The target is a deazaflavin-dependent nitroreductase from Mycobacteriaceae.

Target sequence: MANSRPRYMDTAAGDFVVKWISRLNTFLYRRGNGTGLGSTIGGIPVALLITTGRKTGQPRTSPLYFLRDGDTVVFAASKGGSDQHPMWYLNLRADPKVKVQIRDETLNLVAREATEDERNLYWPKLVAMYPTYEDYQSWTERKIPLVICEPA

Starting binder sequence: QKTMSEKKMDEFEKRVAKMIKSGELDVNNPDLQIRFSMKDDLGYLEIVDKNGKVLASVEFDKEEMEEQ

Structure prediction before any mutation:
């Protein structure tokens, strides 16, 4: 892992790679039983977060690492340490009603940004699962938001 | 209106769906991975096995990789 954010991650080619890998992950995830191709990235399980596109009104699906704590699902809006928020974060700020698919279970949840206390609880757990999150945070002055998804 | 990269992804997904139905591709095999690679200014989105063998791929040129 580089000591600074790789420059290619800020290019159109980097955006292209993230977009189409995410789409293929989603396509494969939906066609399996949640344990095979598309169900992990780098060996870590992913969930599918489904938001409403702010500009289009269309559903947008993002495969993301997640924590599950009872009925709560937590995501980090890291975008690989970019200074910009990922689109799915902007979408859920505009319309907080989301769907989250974990394996064959689909949850209808309401998203919000974590409080400071919630961040202190969940950030270390996300880092334990995927240590690269600390690199991402070090690469940007943006405090990477955590998103709490829970039943209405 | 679909971009060329979107049209290529639509076609790729159709091919992969057929491979899944035929048993050529076991979508539940945990040893399979999705990989992106570059060669000669062309990009390749690939499904590979644990040995790096490419089971399915789709190619994009530079213009397609810059589409939004």
């Amino acid at each position: 892992m580089a000591n600074s954010r790789p420059r290619y991650m800020d290019t159109a080619a980097g955006d292209f790679v993230v977009k189409w890998i995410s789409r293929l992950n989603t396509f494969l995830y939906r066609r399996g039983n949640g344990t095979g191709l598309g169900s992990t990235i780098g060996g870590i399980p992913v969930a599918l977060l489904i938001t409403t596109g702010r500009k289009t009104g269309q559903p947008r699906t993002s495969p993301l690492y997640f924590l599950r704590d009872g009925d709560t699902v937590v995501f980090a809006a890291s975008k690989g340490g970019s200074d910009q928020h990922p689109m799915w974060y902007l979408n859920l700020r505009a319309d907080p009603k989301v769907k989250v698919q974990i394996r064959d279970e689909t949850l209808n949840l309401v998203a919000r940004e974590a409080t400071e206390d919630e961040r202190n609880l969940y950030w270390p757990k996300l880092v334990a699962m995927y240590p690269t999150y600390e690199d991402y945070q070090s690469w940007t002055e943006r405090k990477i938001p955590l998103v709490i998804c829970e039943p209405a | 209106q679909k971009t060329m990269s979107e049209k290529k992804m639509d076609e790729f997904e159709k091919r992969v769906a057929k491979m899944i139905k035929s048993g050529e591709l076991d979508v539940n095999n945990p040893d399979l991975q999705i990989r992106f690679s570059m060669k000669d200014d062309l990009g390749y989105l690939e499904i590979v096995d644990k040995n790096g063998k490419v089971l399915a791929s789709v190619e994009f040129d530079k213009e397609e990789m810059e589409e939004q």

All structures and outcomes here come from computation, with no affinity measured in the laboratory.

## Design 1: F12M/I20M

In the binder's first helix, Phe12 rests on the target's Leu24 and Ile20 on its Arg31. With methionine at both positions, predicted affinity is essentially unchanged, so the starting design remains the parent. Met20 keeps the Arg31 contact, while Met12 only grazes Leu24. Methionine may be a passable substitute because it is still nonpolar.

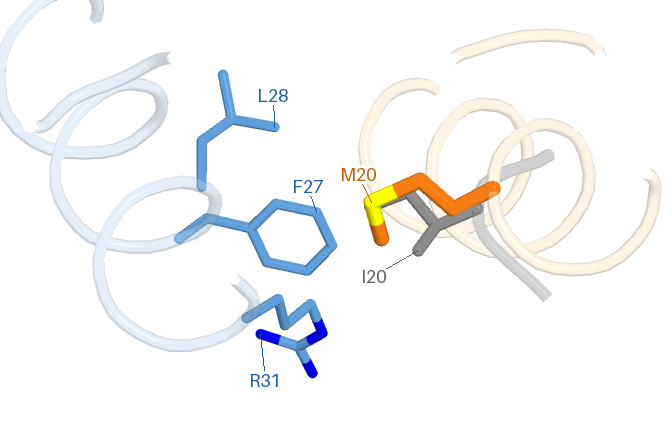
I20M beside the target's Phe27, Leu28 and Arg31, with the old side chain gray, the new one orange and target residues blue. Each close-up shows one of several predicted models, with close polar atoms joined by dashes; some don't hold up in repeat predictions, and the text doesn't count them.

## Design 2: L32I/E64Y

The binder's Leu32 lies in a loop against the target's Leu37, and Glu64, in the second helix, just brushes the target's Phe16. The double mutant underperforms in silico and is dropped. Ile32 still meets Leu37 and Tyr64 remains marginal, but the binder's Ile47 loses its own contact with Leu37. Poorer packing there could be responsible, though the two mutations cannot be separated.

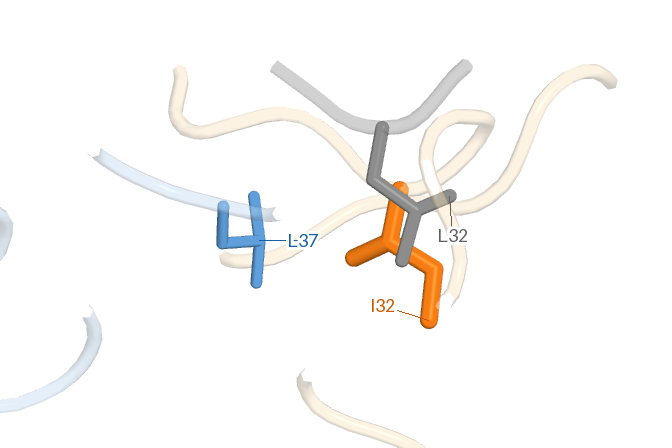
L32I next to the target's Leu37.

## Design 3: V27L

Val27, in the same binder loop, touches the target's Leu28 and Gly32 and makes a backbone-to-backbone hydrogen bond with its Leu37. With leucine here the modelled interaction gets stronger, and this design becomes the parent.

Leu27 preserves the hydrogen bond, but its side chain now lies against Arg31 and Leu37. The binder's Ile34 also picks up Leu37. The extra carbon probably lets the loop cover this hydrophobic target residue as well as pair with its backbone.

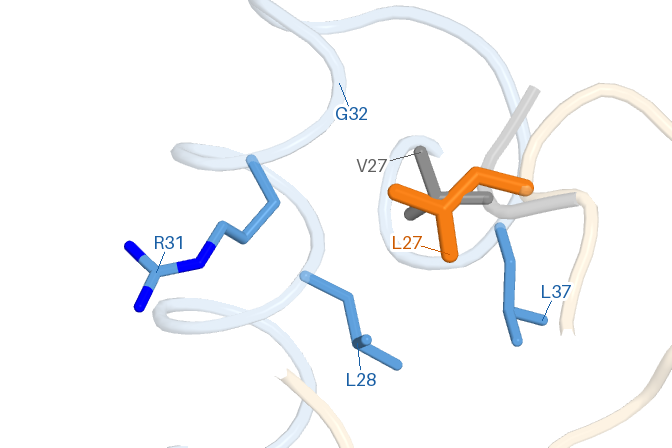
V27L among the target's Leu28, Arg31, Gly32 and Leu37.

## Design 4: V16L/N28Q

Val16, in the binder's first helix, sits on the target's Phe27. In the parent, the binder's loop residue Asn28 hardly reaches the target's Thr35 and Gly36. Predicted affinity rises when both are lengthened, and the pair is carried forward.

Leu16 stays on Phe27, while Gln28 now leans on Thr35 and hydrogen-bonds to it. Glutamine's added methylene plausibly brings the amide within range, but leucine may also fit the aromatic ring better, so neither mutation can take sole credit.

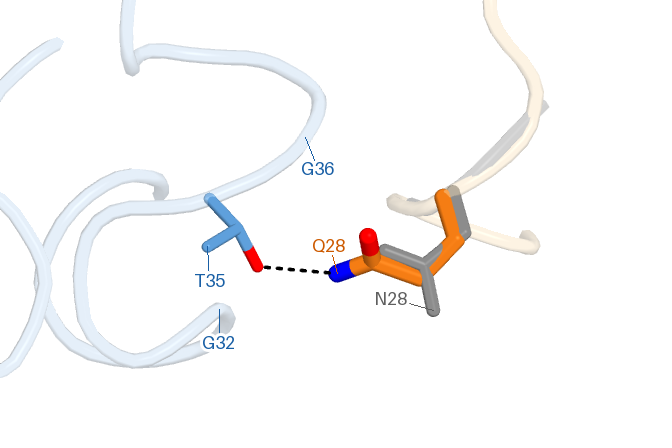
N28Q with the target's Gly32, Thr35 and Gly36.

## Design 5: F60H

Phe60, on the binder's third strand, contacts the target's Phe16. Histidine makes no appreciable difference to the prediction, and the parent stays. His60 meets the same residue, suggesting that a smaller, more polar ring can do this job.

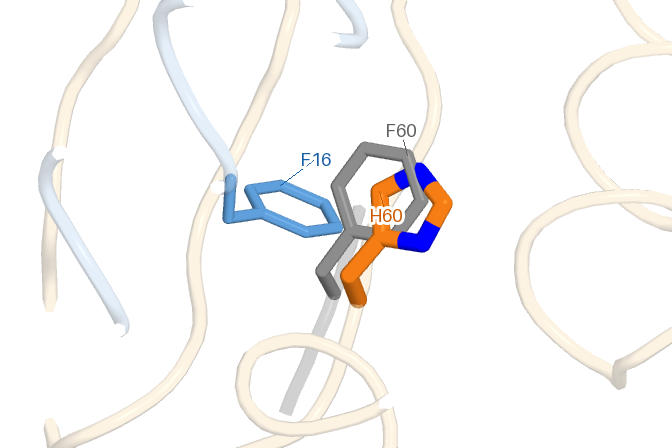
F60H against the target's Phe16.

## Design 6: E64D

This mutation shortens the binder's Glu64, which only skims the target's Phe16. Predicted affinity holds level and the glutamate is retained. Asp64 has the same charge and is just as peripheral, so there was probably little to gain or lose.

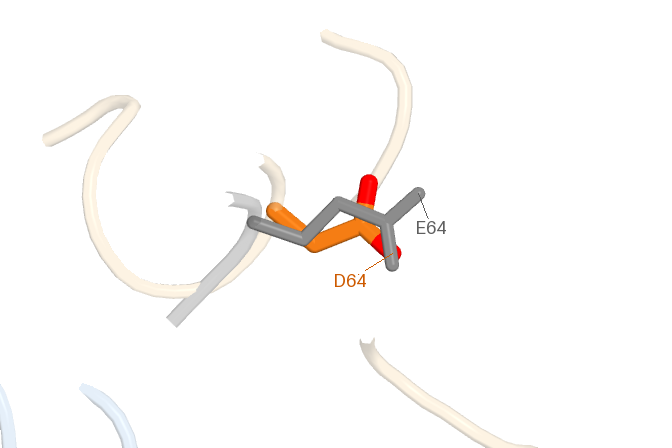
E64D, with no target residue near enough to be drawn.

## Design 7: L16I

The binder's Leu16, which lies on the target's Phe27, is exchanged for its isomer. The design performs about as well as the parent in silico and is not adopted. Ile16 also covers Phe27, so this contact seems indifferent to where the side chain branches.

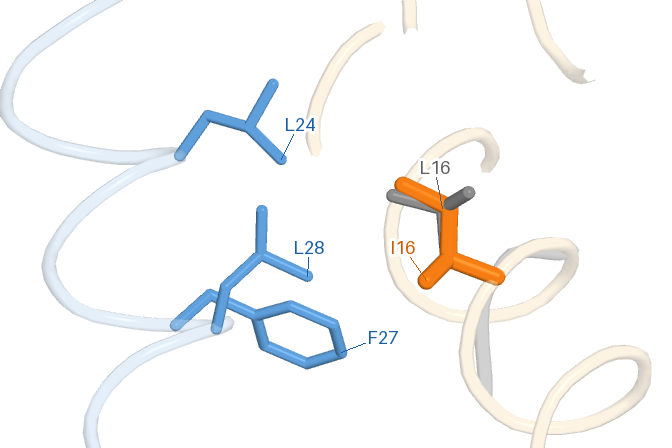
L16I near the target's Leu24, Phe27 and Leu28.

## Design 8: E13M/L32F

Glu13, in the binder's first helix, forms a salt bridge with the target's Arg23 and touches its Phe27; the binder's Leu32 rests on the target's Leu37. The modelled interaction gets weaker, and both mutations are discarded.

Met13 trades the salt bridge for nonpolar contact with Arg23, Leu24 and Phe27, while Phe32 stays on Leu37. The lost charge pair or the bulkier loop residue could be at fault, and this design cannot say which.

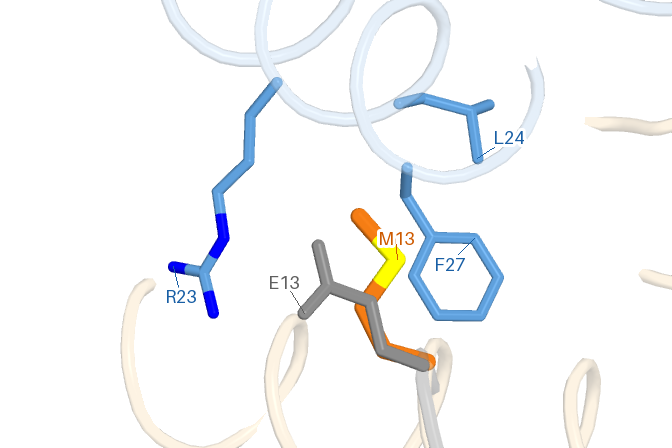
E13M facing the target's Arg23, Leu24 and Phe27.

## Design 9: L45M

From the binder's second strand, Leu45 reaches the target's Trp20 and Leu24. Methionine leaves predicted affinity where it was, so leucine stays. Met45 keeps both partners and adds the target's Ile21. A flexible hydrophobic chain of similar size apparently fills this space equally well.

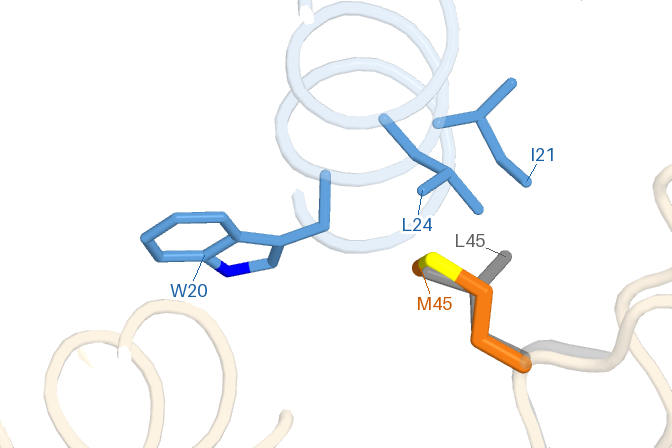
L45M with the target's Trp20, Ile21 and Leu24.

## Design 10: F36N/E64K

Phe36, on the binder's first strand, lies against the target's Phe16 and Val17, with the binder's Glu64 at the fringe of Phe16. The modelled interaction is about as strong as before, and the parent is kept. Asn36 touches the target's Ile21 instead, and Lys64 makes no lasting contact. The contacts do not explain why giving up an aromatic ring costs so little.

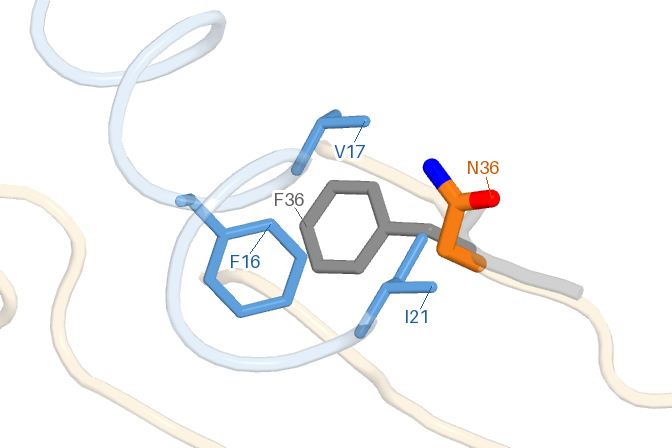
F36N near the target's Phe16, Val17 and Ile21.

## Design 11: E6Y/L32R

Early in the binder's first helix, Glu6 leans on the target's Trp20, while the binder's Leu32 touches the target's Leu37. This pair neither outperforms nor underperforms in silico, and is set aside. Tyr6 and Arg32 keep the same partners. Arginine's aliphatic stem may stand in for leucine, although opposing effects of the two mutations could also cancel.

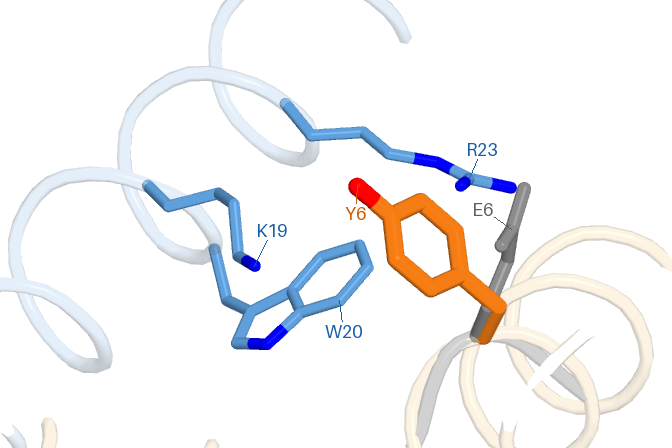
E6Y beside the target's Lys19, Trp20 and Arg23.

## Design 12: E13F

The binder's Glu13, paired with the target's Arg23 and touching its Phe27, now changes alone. Predicted affinity scarcely moves, and the parent stands.

Phe13 spreads over Arg23, Leu24 and Phe27. The binder's Asp10 also loses its salt bridge to Arg23, while its Glu6 gains one to the target's Lys19. These new contacts may offset the losses. The Glu13 salt bridge thus looks replaceable, which cautions against blaming design 8 on its loss alone.

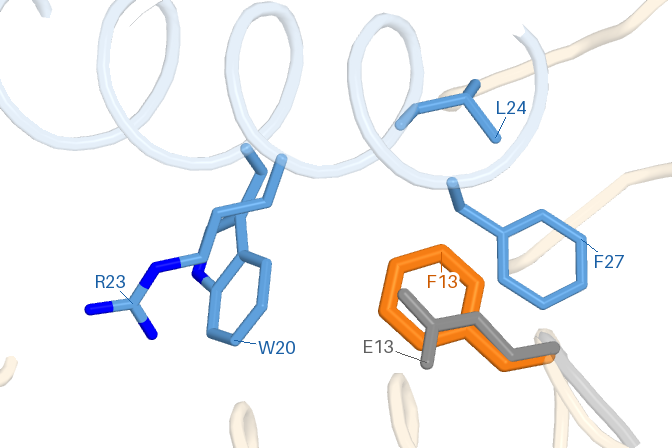
E13F among the target's Trp20, Arg23, Leu24 and Phe27.

## Design 13: E6M

Here methionine replaces the binder's Glu6, which rests on the target's Trp20. The modelled interaction is no stronger or weaker, so the mutation is not kept. Met6 touches Trp20 much as glutamate and tyrosine did, suggesting that the contact needs some side-chain carbon but no particular charge.

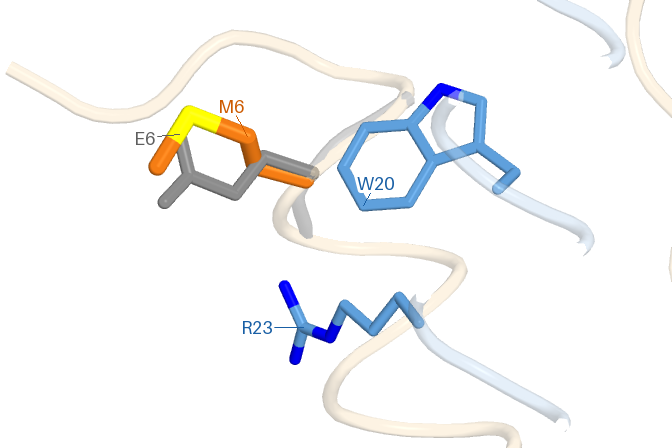
E6M next to the target's Trp20 and Arg23.

## Design 14: F12M

The binder's Phe12, in contact with the target's Leu24, is mutated by itself this time. The result matches the parent in silico, and phenylalanine remains. Met12 has no consistent target partner, and the binder's Phe36 slips off the target's Phe16. Together with design 1, this implies that position 12 contributes little.

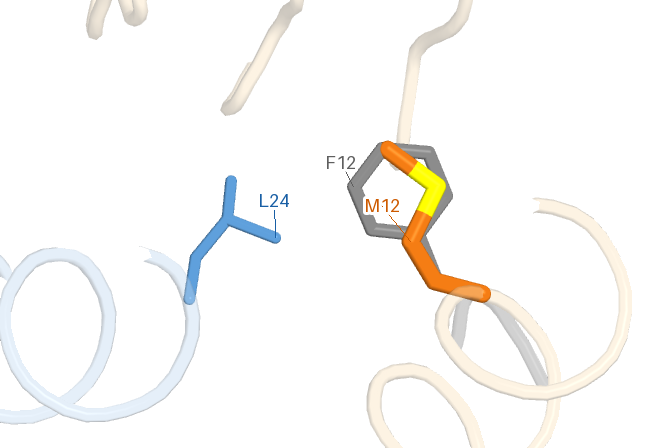
F12M near the target's Leu24.

## Design 15: I34F

Ile34, on the binder's first strand, faces the target's Leu24, Asn25, Leu28 and Leu37. The phenylalanine variant outperforms the parent in silico and takes its place.

Phe34 retains all those neighbours and extends to the target's Ile21 and Gly38. The binder's Phe36 and Leu45 also gain contact with Ile21. The ring appears to fill a largely hydrophobic space between the target's helix and the following loop that isoleucine only partly occupied.

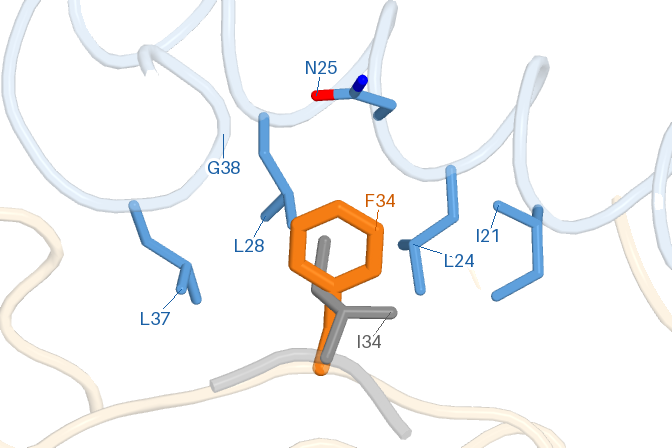
I34F surrounded by the target's Ile21, Leu24, Asn25, Leu28, Leu37 and Gly38.

## Design 16: I20Q

The binder's Ile20 lies against the target's Arg31. With glutamine in its place, predicted affinity falls, and isoleucine is kept.

Gln20 hydrogen-bonds to Arg31 instead of packing against it. Nearby, the binder's Leu27 moves from the target's Leu37 to its Leu28, and the binder's Gln28 no longer leans on the target's Thr35. A hydrogen bond that must compete with water is probably poor payment for nonpolar contact, which methionine preserved in design 1.

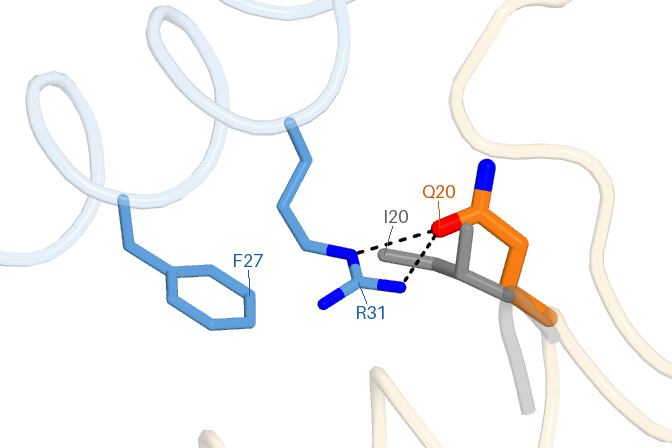
I20Q with the target's Phe27 and Arg31.

## Design 17: L45Y

In the current parent, the binder's Leu45 contacts the target's Trp20, Ile21 and Leu24. Tyrosine weakens the modelled interaction and is not carried forward.

Tyr45 keeps those partners, adds the target's Phe16, and hydrogen-bonds to the backbone of Phe16 and Val17. However, the binder's Phe36 loses Phe16 and Ile21, and its Ser5 loses Trp20. The rigid ring likely crowds a space that leucine or methionine fits comfortably, gaining contacts at its neighbours' expense.

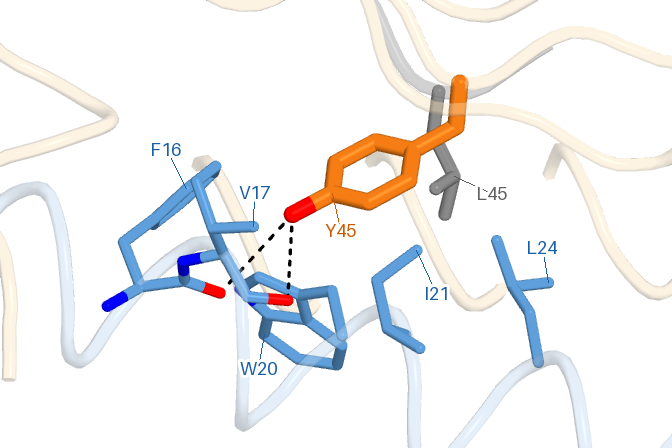
L45Y among the target's Phe16, Val17, Trp20, Ile21 and Leu24.

## Design 18: L27I

The binder's Leu27 touches the target's Arg31 and Leu37 and hydrogen-bonds to the latter through the backbone. Predicted affinity is much the same with isoleucine, leaving the parent in place. Ile27 reproduces all these interactions, so size and hydrophobicity seem to matter more than branching.

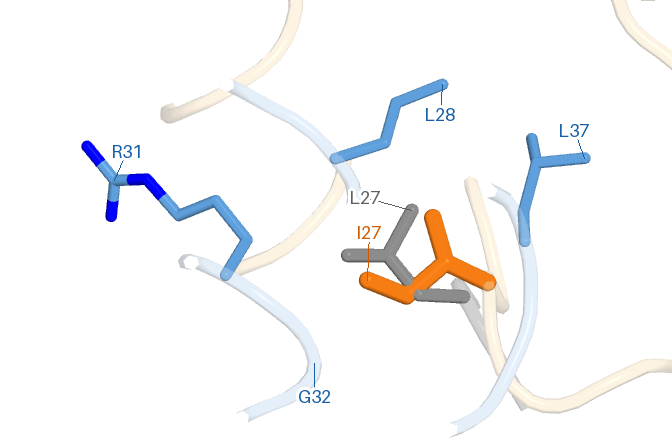
L27I beside the target's Leu28, Arg31, Gly32 and Leu37.

## Design 19: L27A

The same binder leucine, lying against the target's Arg31 and Leu37, is trimmed to a methyl group. Predicted affinity falls sharply, and leucine stays.

Ala27 keeps the backbone hydrogen bond and still touches Arg31, but no longer packs against Leu37. The binder's Gln28 also shifts toward the target's Gly32. The backbone bond alone appears insufficient: leucine and isoleucine cover Leu37, whereas valine and alanine do not, and each of the smaller residues underperforms leucine in silico.

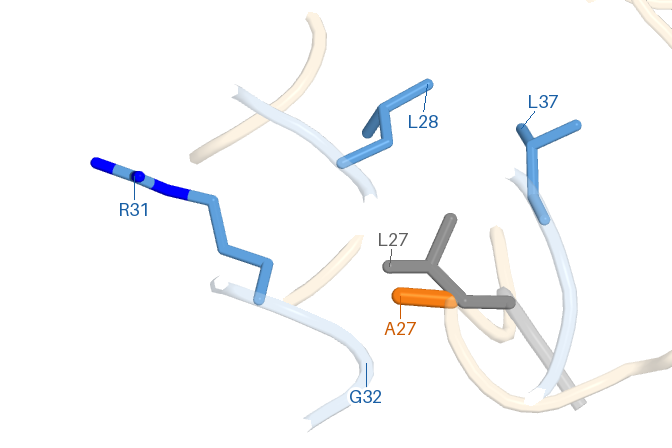
L27A with the target's Leu28, Arg31, Gly32 and Leu37.

## What the target asks of a binder

The best design overall is design 15, which carries V16L/V27L/N28Q/I34F. Its modelled interaction is far stronger than that of the starting design, and its interface is predicted with confidence.

Final binder sequence: QKTMSEKKMDEFEKRLAKMIKSGELDLQNPDLQFRFSMKDDLGYLEIVDKNGKVLASVEFDKEEMEEQ

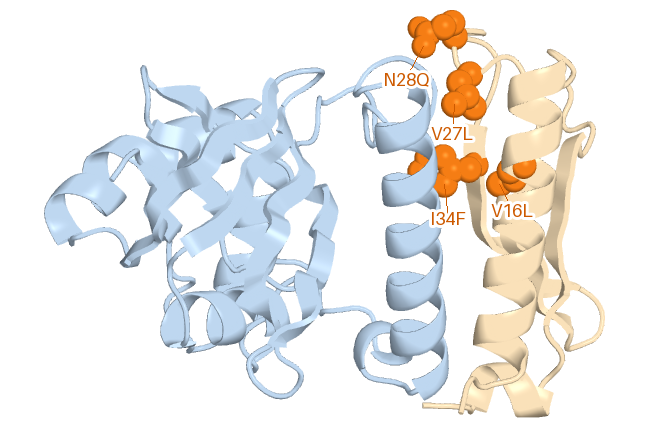
The whole final complex, with the target pale blue, the binder pale orange and side chains that differ from the start as orange spheres.

The predictions favor a binder that covers the hydrophobic face of the target's helix from Phe16 to Arg31 and grips the following loop at Leu37. The clearest preferences are at binder position 27, for leucine or isoleucine alongside a backbone hydrogen bond to Leu37, and at position 34, for a phenylalanine bridging helix and loop. Binder position 20 favors a nonpolar side chain against Arg31, and position 45 a leucine or methionine against Trp20, Ile21 and Leu24. Leucine at 16 and glutamine at 28, meeting the target's Phe27 and Thr35, are favored as a pair, with isoleucine equally acceptable at 16.

Binder positions 6, 12, 13, 36, 60 and 64 each accept at least one substitution with little predicted effect. Position 32 is unresolved, since it never changed alone. The predictions argue against shrinking position 27, making position 20 polar, or putting a bulky tyrosine at 45. At those last two sites, new hydrogen bonds come with disturbed packing and lower predicted affinity, so the side chains to choose are those that fill hydrophobic space without displacing their neighbours.